The target was a PPOX class F420-dependent oxidoreductase from Actinomycetota.

Target sequence: MPSIDTDIATLSRSRYAVLRTYRRDGSPVDTPIWFVIEGRTALFRTKIGPKTRRLQARGDVQLTACDHRGTPQGAAVPGRARMLSGDEAQHGNTTLHRRYGWQWNIVPLLKIPGVTNVHRELPLREKLRRARHRGLWPDSAIVAVDL

Starting antibody Fv, with heavy (HC) and light (LC) chains each numbered sequentially: VH: QVQLQQSGAELVKPGASVKLSCKASGYTFTDYFMYWVKQRPGQGLEWIGEIYPLNGSTNFNEKFKSKATLTVDKSSSTAYMQLSSLTSEDSAVYYCTREAASRYWGQGTLVTVSA VL: DIQMTQSPASLSVSVGETVTITCRASENIGDELAWYQQKQGKSPQLLVYAADNLADGVPSRFSGSGSGTQYSLKINSLQSEDFGSYYCQHYLLLPFTFGGGTKLEIK

A model of the two together, with the target as the first chain:
């Protein structure tokens, strides 16, 4: 049987995960994320909106490593999410940028099954402008998940 | 802490040029766009344009494309805006700010164009 | 260019009243909208970003709402320090235009 440490090792080898968050009534919402593992902490960036509001209301989550199509590649790993601010958020943004480079910034511009993204219709110039941006975007948050 | 410190007020003659500065501190200067905003007395805000200090690339509101030139000095973490061929319409307070939706604004530089 | 139509242009209201300022975008801006407060002689100060997220340190009597092309800023139970000018701004694609502003004055 895989241990929690084995499950974390599986996550660290994956680029993608499904993040399970919960509404106030306990119903789950699954969304894909790009993440990086630092020790026993997963870091990801997300657009501020319904996902971050759920995390602020209820920090318990689950991460499941997946392929680029969302197919599970391991067991769900429970964790506790916290929104980062200040220097922690800047560190997290830098870590994610180091792992993914400019690729990190193209995800909002892509067609992802089950995700509506107004940004995929932007003019090419604006897409390129956003793809090369290194700072933390105004509408973005960095989330740490302690596993 | 993030701070944007702008240069002092300018009194200039029509037809002249002026170069305004905005010195940034408390963050990685090259990671964020620097925006410039115009506000004429008693009027609203107009976005002038932006510069990305990492590579110097610029984008402008078409209204200001022939009026404003944006540059940076990465070694001093300072952004510059030069306004050319000044007229009375250029009399305004000019702000720098770090990207849209930013809590970080310079204090503003008053430019007065007077004969 | 995306146009931002802000209304009303001015309001005269009393301390303790609740006000709503609206901002309409000429096209869908995907909740990439900020609200600013500007007091006489000062730089604009961020109140709301991402349409409905309060900036750090902003009192909870302020709230943002809306989606698509219609957005609102609500100020519950006005305080004397809330008088001044208010602006919306979109930041979906360049140029990042502002609304025309709303001057909030004491009655």
């Amino acid at each position: 049987m895989p241990s929690i440490d084995t499950d974390i090792a599986t996550l660290s080898r994956s680029r993608y995960a499904v993040l399970r968050t919960y509404r106030r009534d306990g119903s789950p919402v699954d969304t894909p994320i790009w993440f990086v593992i630092e020790g026993r902490t997963a870091l990801f960036r997300t657009k501020i909106g319904p996902k971050t509001r759920r995390l602020q209301a209820r920090g318990d989550v689950q991460l499941t490593a997946c392929d680029h199509r969302g197919t599970p590649q391991g067991a769900a790993v429970p964790g506790r999410a916290r929104m980062l601010s200040g220097d922690e958020a800047q560190h997290g943004n830098t870590t994610l940028h180091r792992r993914y480079g400019w690729q990190w910034n193209i995800v909002p511009l892509l067609k992802i099954p089950g995700v509506t993204n107004v940004h995929r219709e932007l003019p090419l110039r604006e897409k390129l402008r956003r793809a090369r941006h290194r700072g933390l975007w105004p509408d973005s948050a960095i989330v740490a998940v302690d596993l | 802490q993030v701070q944007l410190q702008q240069s002092g007020a300018e009194l200039v003659k029509p037809g002249a040029s002026v170069k305004l500065s905005c010195k940034a501190s408390g963050y990685t200067f090259t990671d964020y766009f620097m925006y410039w905003v115009k506000q004429r007395p008693g009027q609203g805000l107009e976005w002038i344009g932006e510069i990305y200090p990492l590579n110097g690339s610029t984008n402008f509101n078409e209204k200001f494309k022939s009026k404003a030139t944006l540059t940076v000095d990465k070694s001093s973490s300072t952004a510059y805006m030069q306004l050319s061929s000044l007229t009375s319409e250029d009399s305004a307070v000019y702000y720098c700010t770090r990207e849209a939706a930013s809590r970080y604004w310079g204090q503003g530089t008053l430019v007065t164009v007077s004969a | 260019d995306i146009q931002m139509t802000q209304s009303p242009a001015s309001l005269s209201v009393s301390v303790g009243e609740t006000v709503t300022i609206t901002c309409r975008a000429s096209e869908n801006i995907g909740d990439e909208l900020a609200w600013y407060q500007q007091k006489q002689g000062k730089s604009p100060q961020l109140l709301v970003y991402a349409a409905d997220n309060l900036a750090d340190g902003v009192p909870s009597r302020f709230s943002g709402s809306g989606s698509g092309t219609q957005y609102s800023l609500k100020i519950n139970s006005l305080q004397s320090e809330d008088f001044g000018s208010y602006y919306c701004q979109h930041y979906l694609l360049l140029p990042f235009t502002f609304g025309g502003g709303t001057k909030l004055e004491i009655k």

All structures and outcomes described here were computed from models of the interface, not measured.

The first design changed HC tyrosine 32 to threonine and ranked far worse than the start. The tyrosine had rested against target Gly135 and Leu136 and hydrogen-bonded to the Leu136 backbone. With threonine, no reliable complex was predicted, perhaps because its hydroxyl sits on too short a side chain to do the same work.

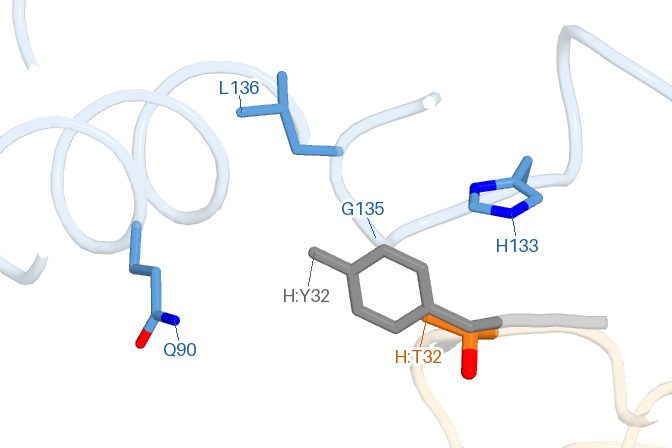
HC tyrosine 32 (gray) to threonine (orange), with target Gln90, His133, Gly135 and Leu136 (blue). Dashes in these pictures mark polar contacts in a single prediction; the discussion ignores those that don't recur across predictions.

Mutating HC leucine 54 to phenylalanine was predicted to be beneficial. Both side chains lay against target Arg134, but an aromatic face may suit its flat, charged guanidinium group better. HC Asp31 also gained a salt bridge to that arginine, while HC Tyr35 lost a hydrogen bond to target Arg129. This became the working design.

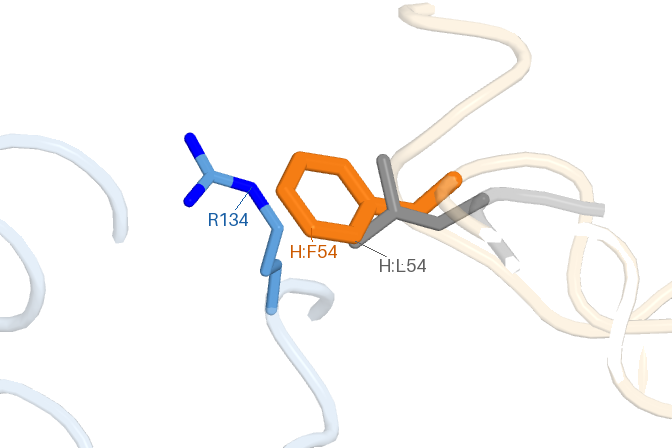
HC leucine 54 to phenylalanine, with target Arg134.

HC asparagine 59 to aspartate brought a predicted loss and was set aside. The asparagine in CDR-H2 had only grazed target Arg125 and Arg129, whereas the aspartate formed a salt bridge with Arg125. That apparently favorable contact does not explain the result.

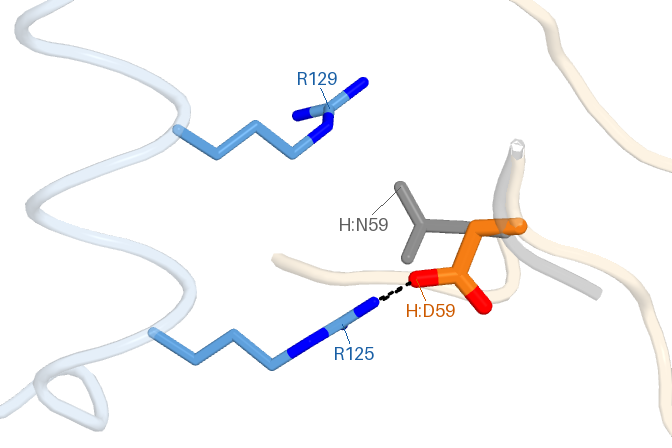
HC asparagine 59 to aspartate, with target Arg125 and Arg129.

A design pairing HC aspartate 31 to asparagine with LC glutamate 32 to methionine was predicted to bind much more weakly. HC Asn31 kept its packing and backbone hydrogen bond but lost the salt bridge to target Arg134. LC Met32 removed a negative charge near target Asp139 and packed against it, but gave up the salt bridge to target Arg130. Losing the two ion pairs probably outweighed any relief of repulsion.

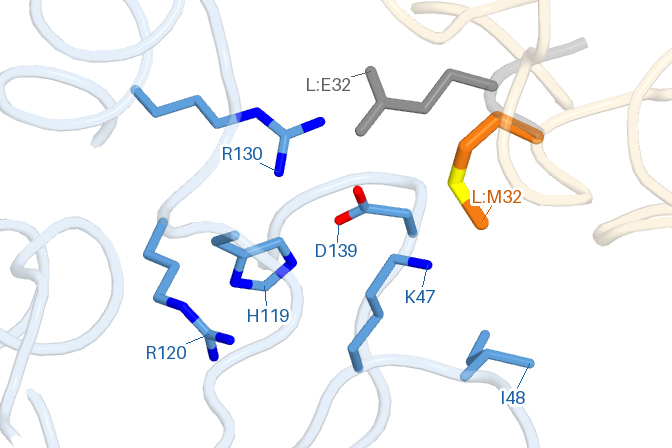
LC glutamate 32 to methionine, with target residues including His119, Arg130 and Asp139.

LC aspartate 52 to asparagine, together with LC asparagine 53 to tryptophan, ranked better. The original CDR-L2 residues had scarcely reached the target in the working design. Now LC Asn52 hydrogen-bonded to target Arg53, and LC Trp53 spread across target Ile48, Thr52, Arg53, Gln56 and Met83. A broad indole plausibly suits this mix of nonpolar and polar side chains, although neither mutation was tested alone. Both were carried forward.

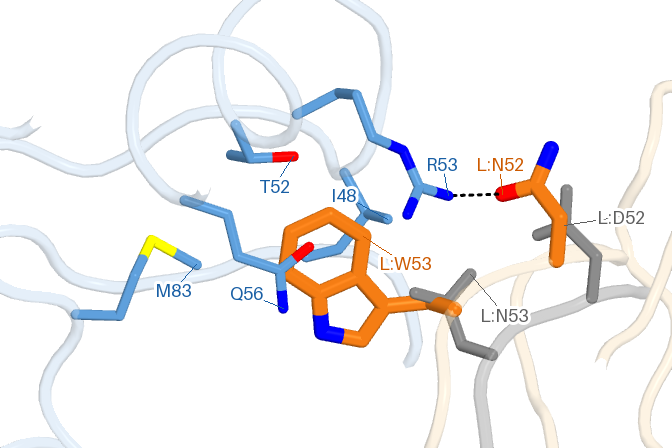
LC aspartate 52 to asparagine and asparagine 53 to tryptophan, with target Ile48, Thr52, Arg53, Gln56 and Met83.

Changing HC phenylalanine 33 to asparagine and LC tryptophan 53 to lysine was predicted to be strongly deleterious, and the antibody could not be placed with confidence. The phenylalanine had packed against target Arg129 and His133, and the tryptophan had covered the patch around target Arg53. Removing aromatic surface at both sites may have left too little to anchor the complex.

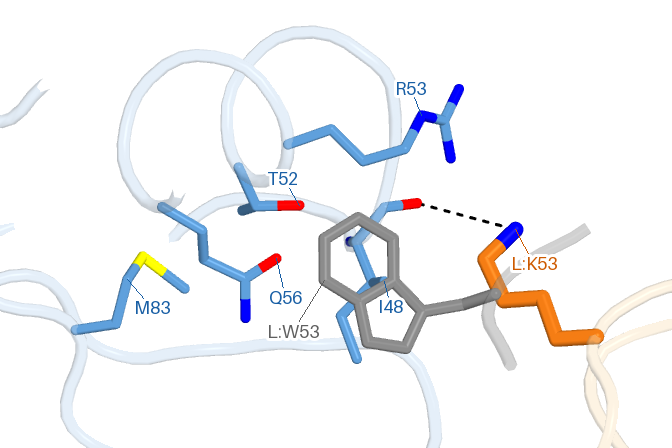
LC tryptophan 53 to lysine, with target Ile48, Thr52, Arg53, Gln56 and Met83.

With HC tyrosine 52 to leucine, the design ranked worse. The tyrosine had hydrogen-bonded to the backbone of target Arg132 and Arg134. Leucine packed against Arg132 but had no hydroxyl to offer, which likely contributed to the loss. Farther away, LC Glu32 lost its contacts with target His119.

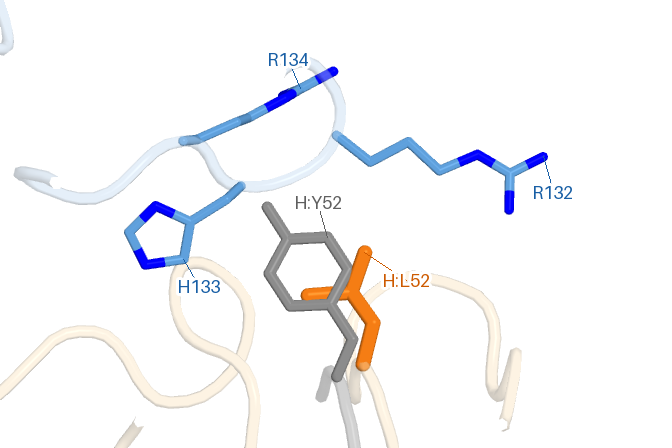
HC tyrosine 52 to leucine, with target Arg132, His133 and Arg134.

HC glutamate 50 to glycine combined with LC alanine 50 to proline gave a large predicted loss and no dependable binding geometry. The glutamate had formed a salt bridge with target Arg129, and the alanine had fitted against target Ile48 and Asp139. Glycine cannot supply the charge, and proline may have distorted CDR-L2; either could have been responsible.

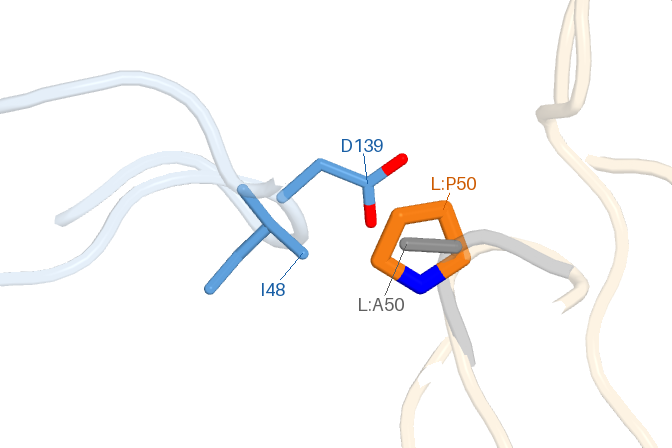
LC alanine 50 to proline, overlaid on the working design's pose, with target Ile48 and Asp139.

The mutation of HC threonine 30 to asparagine was predicted to be neutral. Neither residue made lasting contact with the target from this CDR-H1 position. Although HC Asn59 picked up a hydrogen bond to target Arg125, the working design stayed as it was.

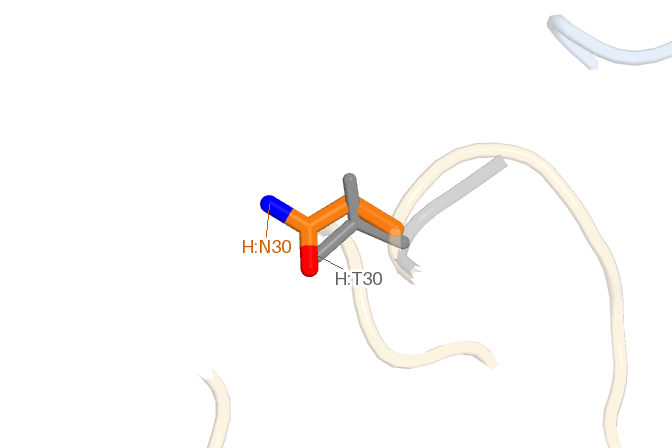
HC threonine 30 to asparagine, with no target residue near enough to be drawn.

A design carrying HC tyrosine 27 to serine and HC threonine 30 to tryptophan was predicted to bind more weakly. The tyrosine had only brushed target Gln90, and neither new residue engaged the target steadily. The effect may have been indirect, through the shape of CDR-H1: some contacts appeared elsewhere, but HC Glu99 let go of target His133 and HC Tyr35 lost a hydrogen bond it had regained to target Arg129.

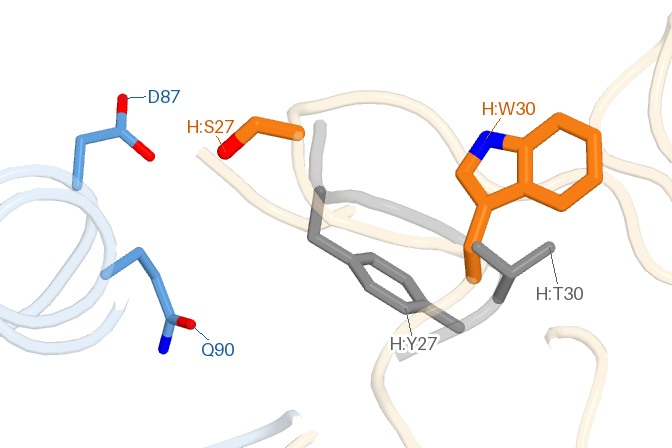
HC tyrosine 27 to serine and threonine 30 to tryptophan, with target Asp87 and Gln90.

The next design combined HC phenylalanine 33 to histidine, HC asparagine 59 to aspartate, HC glutamate 99 to glutamine and LC tyrosine 49 to histidine, for a predicted gain. HC His33 preserved the ring packing against target Arg129 and His133 and added a hydrogen bond to the latter. In CDR-H3, HC Gln99 still bonded to target His133, but also packed against target Pro138 and bonded to the Leu136 backbone, perhaps because an amide can donate hydrogen bonds where a carboxylate cannot. LC His49, in the framework, turned a marginal contact into a hydrogen bond with target Asp139.

HC Asp59 again paired with target Arg125, but it had ranked worse alone, so its contribution was uncertain. No single mutation could be credited, and all four entered the working design.

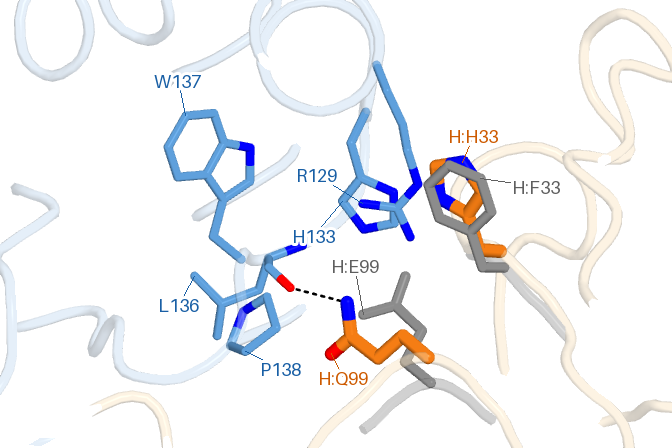
HC glutamate 99 to glutamine and phenylalanine 33 to histidine, with target Arg129, His133, Leu136, Trp137 and Pro138.

HC glycine 26 to glutamate, HC tyrosine 27 to arginine, LC tyrosine 91 to threonine and LC phenylalanine 96 to tyrosine together ranked far worse, yielding no trustworthy complex. The two HC positions had been peripheral, whereas LC Phe96 had touched target Arg129, and LC Tyr91 had packed against target Pro138 and hydrogen-bonded to Asp139. Shortening that well-connected tyrosine was a plausible but unproven cause.

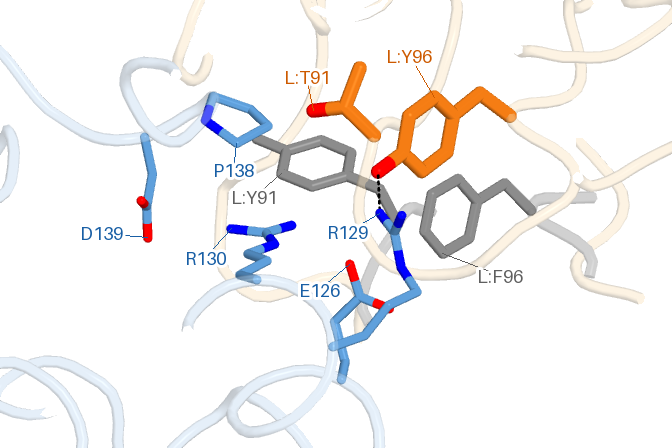
LC tyrosine 91 to threonine and phenylalanine 96 to tyrosine, with target Glu126, Arg129, Arg130, Pro138 and Asp139.

For HC glutamine 99 to arginine with LC tryptophan 53 to aspartate, LC leucine 92 to tyrosine and LC leucine 93 to threonine, much weaker binding was predicted. The antibody docked differently, with HC Arg99 pairing with target Asp25, LC Tyr92 meeting target Arg24, and LC Asp53 finding no steady partner. These contacts apparently could not replace the old ones, including the leucines' packing against target Val118, Leu122, Pro123 and Glu126.

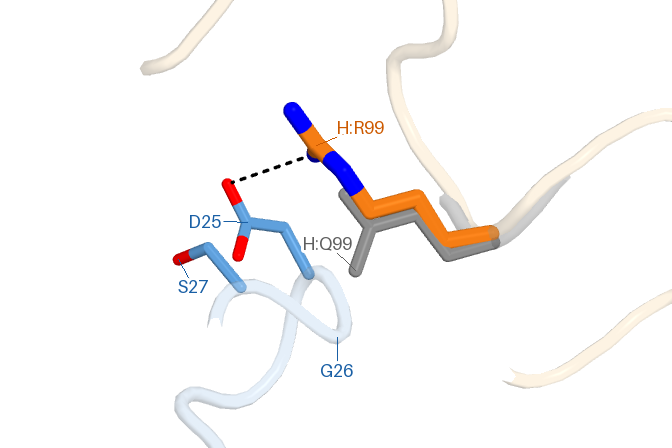
HC glutamine 99 to arginine, with the earlier binder overlaid on the new pose beside target Asp25, Gly26 and Ser27.

On its own, HC glutamate 50 to arginine was predicted to be highly deleterious. The salt bridge to target Arg129 disappeared, and the new arginine merely skimmed target Asp139. The antibody shifted, also breaking the ion pair between HC Asp31 and target Arg134. As the earlier design with glycine here had hinted, target Arg129 seemed to need an acidic partner.

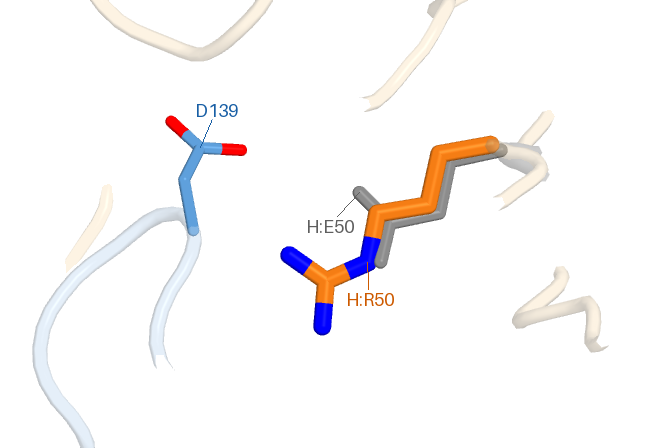
HC glutamate 50 to arginine, with the earlier binder overlaid on the new pose beside target Asp139.

LC tryptophan 53 to glutamate ranked far worse, and no convincing bound arrangement emerged. This single mutation isolated the position's importance in the working design. A smaller, charged side chain probably could not replace the indole's coverage of target Ile48, Met83 and their neighbors, even with target Arg53 available as a partner.

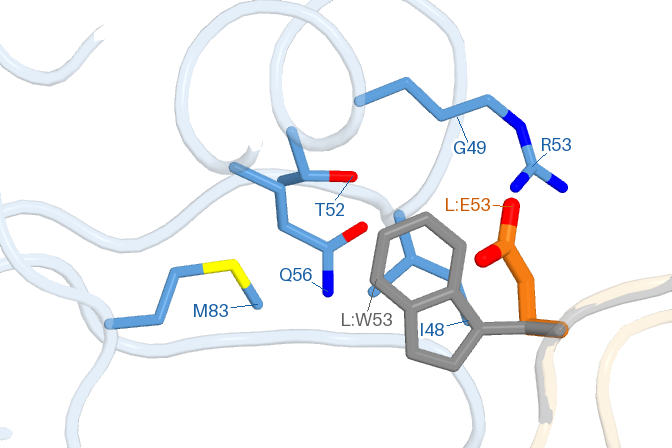
LC tryptophan 53 to glutamate, overlaid on the working design's pose, with target residues including Ile48, Arg53 and Met83.

Combining HC glycine 26 to glutamine, HC aspartate 59 to lysine, LC tryptophan 53 to leucine and LC leucine 92 to glutamine produced a large predicted loss, with the docking left uncertain. The lysine put a positive charge where aspartate had paired with target Arg125, while the LC mutations reduced the nonpolar surface that had met target Ile48, Val118 and Leu122. Any of these changes may have contributed.

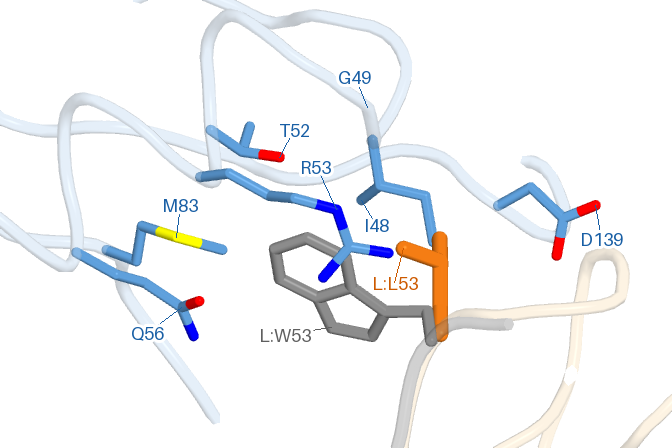
LC tryptophan 53 to leucine, overlaid on the working design's pose, with target residues including Ile48, Arg53 and Met83.

A design with four LC mutations, asparagine 28 to tyrosine, alanine 50 to phenylalanine, tryptophan 53 to threonine and leucine 92 to phenylalanine, was predicted to bind far more weakly. The new rings may have crowded sites where smaller residues had already touched target Val118, Ile48, Asp139 and Leu122. No reliable complex was available to show this, and losing the tryptophan might have been enough.

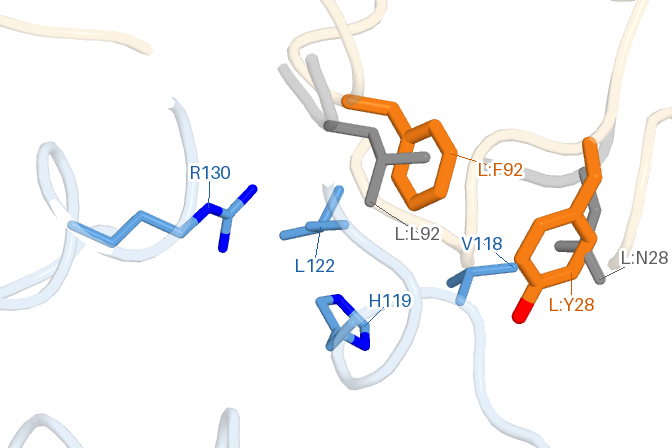
LC leucine 92 to phenylalanine and asparagine 28 to tyrosine, overlaid on the working design's pose, with target Val118, His119, Leu122 and Arg130.

The best design therefore carried HC His33, Phe54, Asp59 and Gln99, with LC His49, Asn52 and Trp53. It ranked far better than the start, and its interface was predicted with confidence.

Final sequence: VH: QVQLQQSGAELVKPGASVKLSCKASGYTFTDYHMYWVKQRPGQGLEWIGEIYPFNGSTDFNEKFKSKATLTVDKSSSTAYMQLSSLTSEDSAVYYCTRQAASRYWGQGTLVTVSA VL: DIQMTQSPASLSVSVGETVTITCRASENIGDELAWYQQKQGKSPQLLVHAANWLADGVPSRFSGSGSGTQYSLKINSLQSEDFGSYYCQHYLLLPFTFGGGTKLEIK

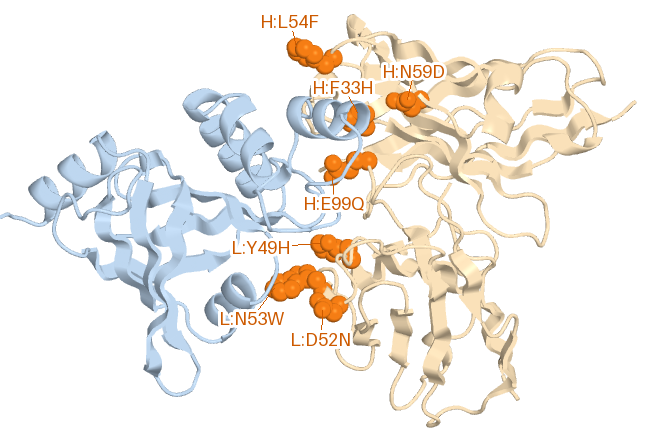
The final complex, with the target in pale blue, the binder in pale orange and the mutated side chains as orange spheres.

The predictions favored a binder that met the target's arginines with acidic side chains: most clearly HC Glu50 opposite Arg129, and probably HC Asp31 and LC Glu32 opposite Arg134 and Arg130. Along the target stretch from Arg132 to Asp139, they favored aromatic packing and hydrogen bonds to the backbone, supplied by tyrosines at HC 32 and 52, with a further ring at HC 54. Polar partners at HC 33 and 99 and LC 49 and 52, tyrosine at LC 91 and leucine at LC 92 were supported only by combined mutations. The target patch around Ile48, Arg53 and Met83 was best served by tryptophan at LC 53, and every design that replaced it ranked far worse.

The predictions argued against removing or reversing the paired negative charges, and against trading the contacting rings for smaller, nonaromatic side chains. They also gave no reason to add bulk at HC 30, which made no steady contact, or to assume that a new salt bridge alone would improve a design.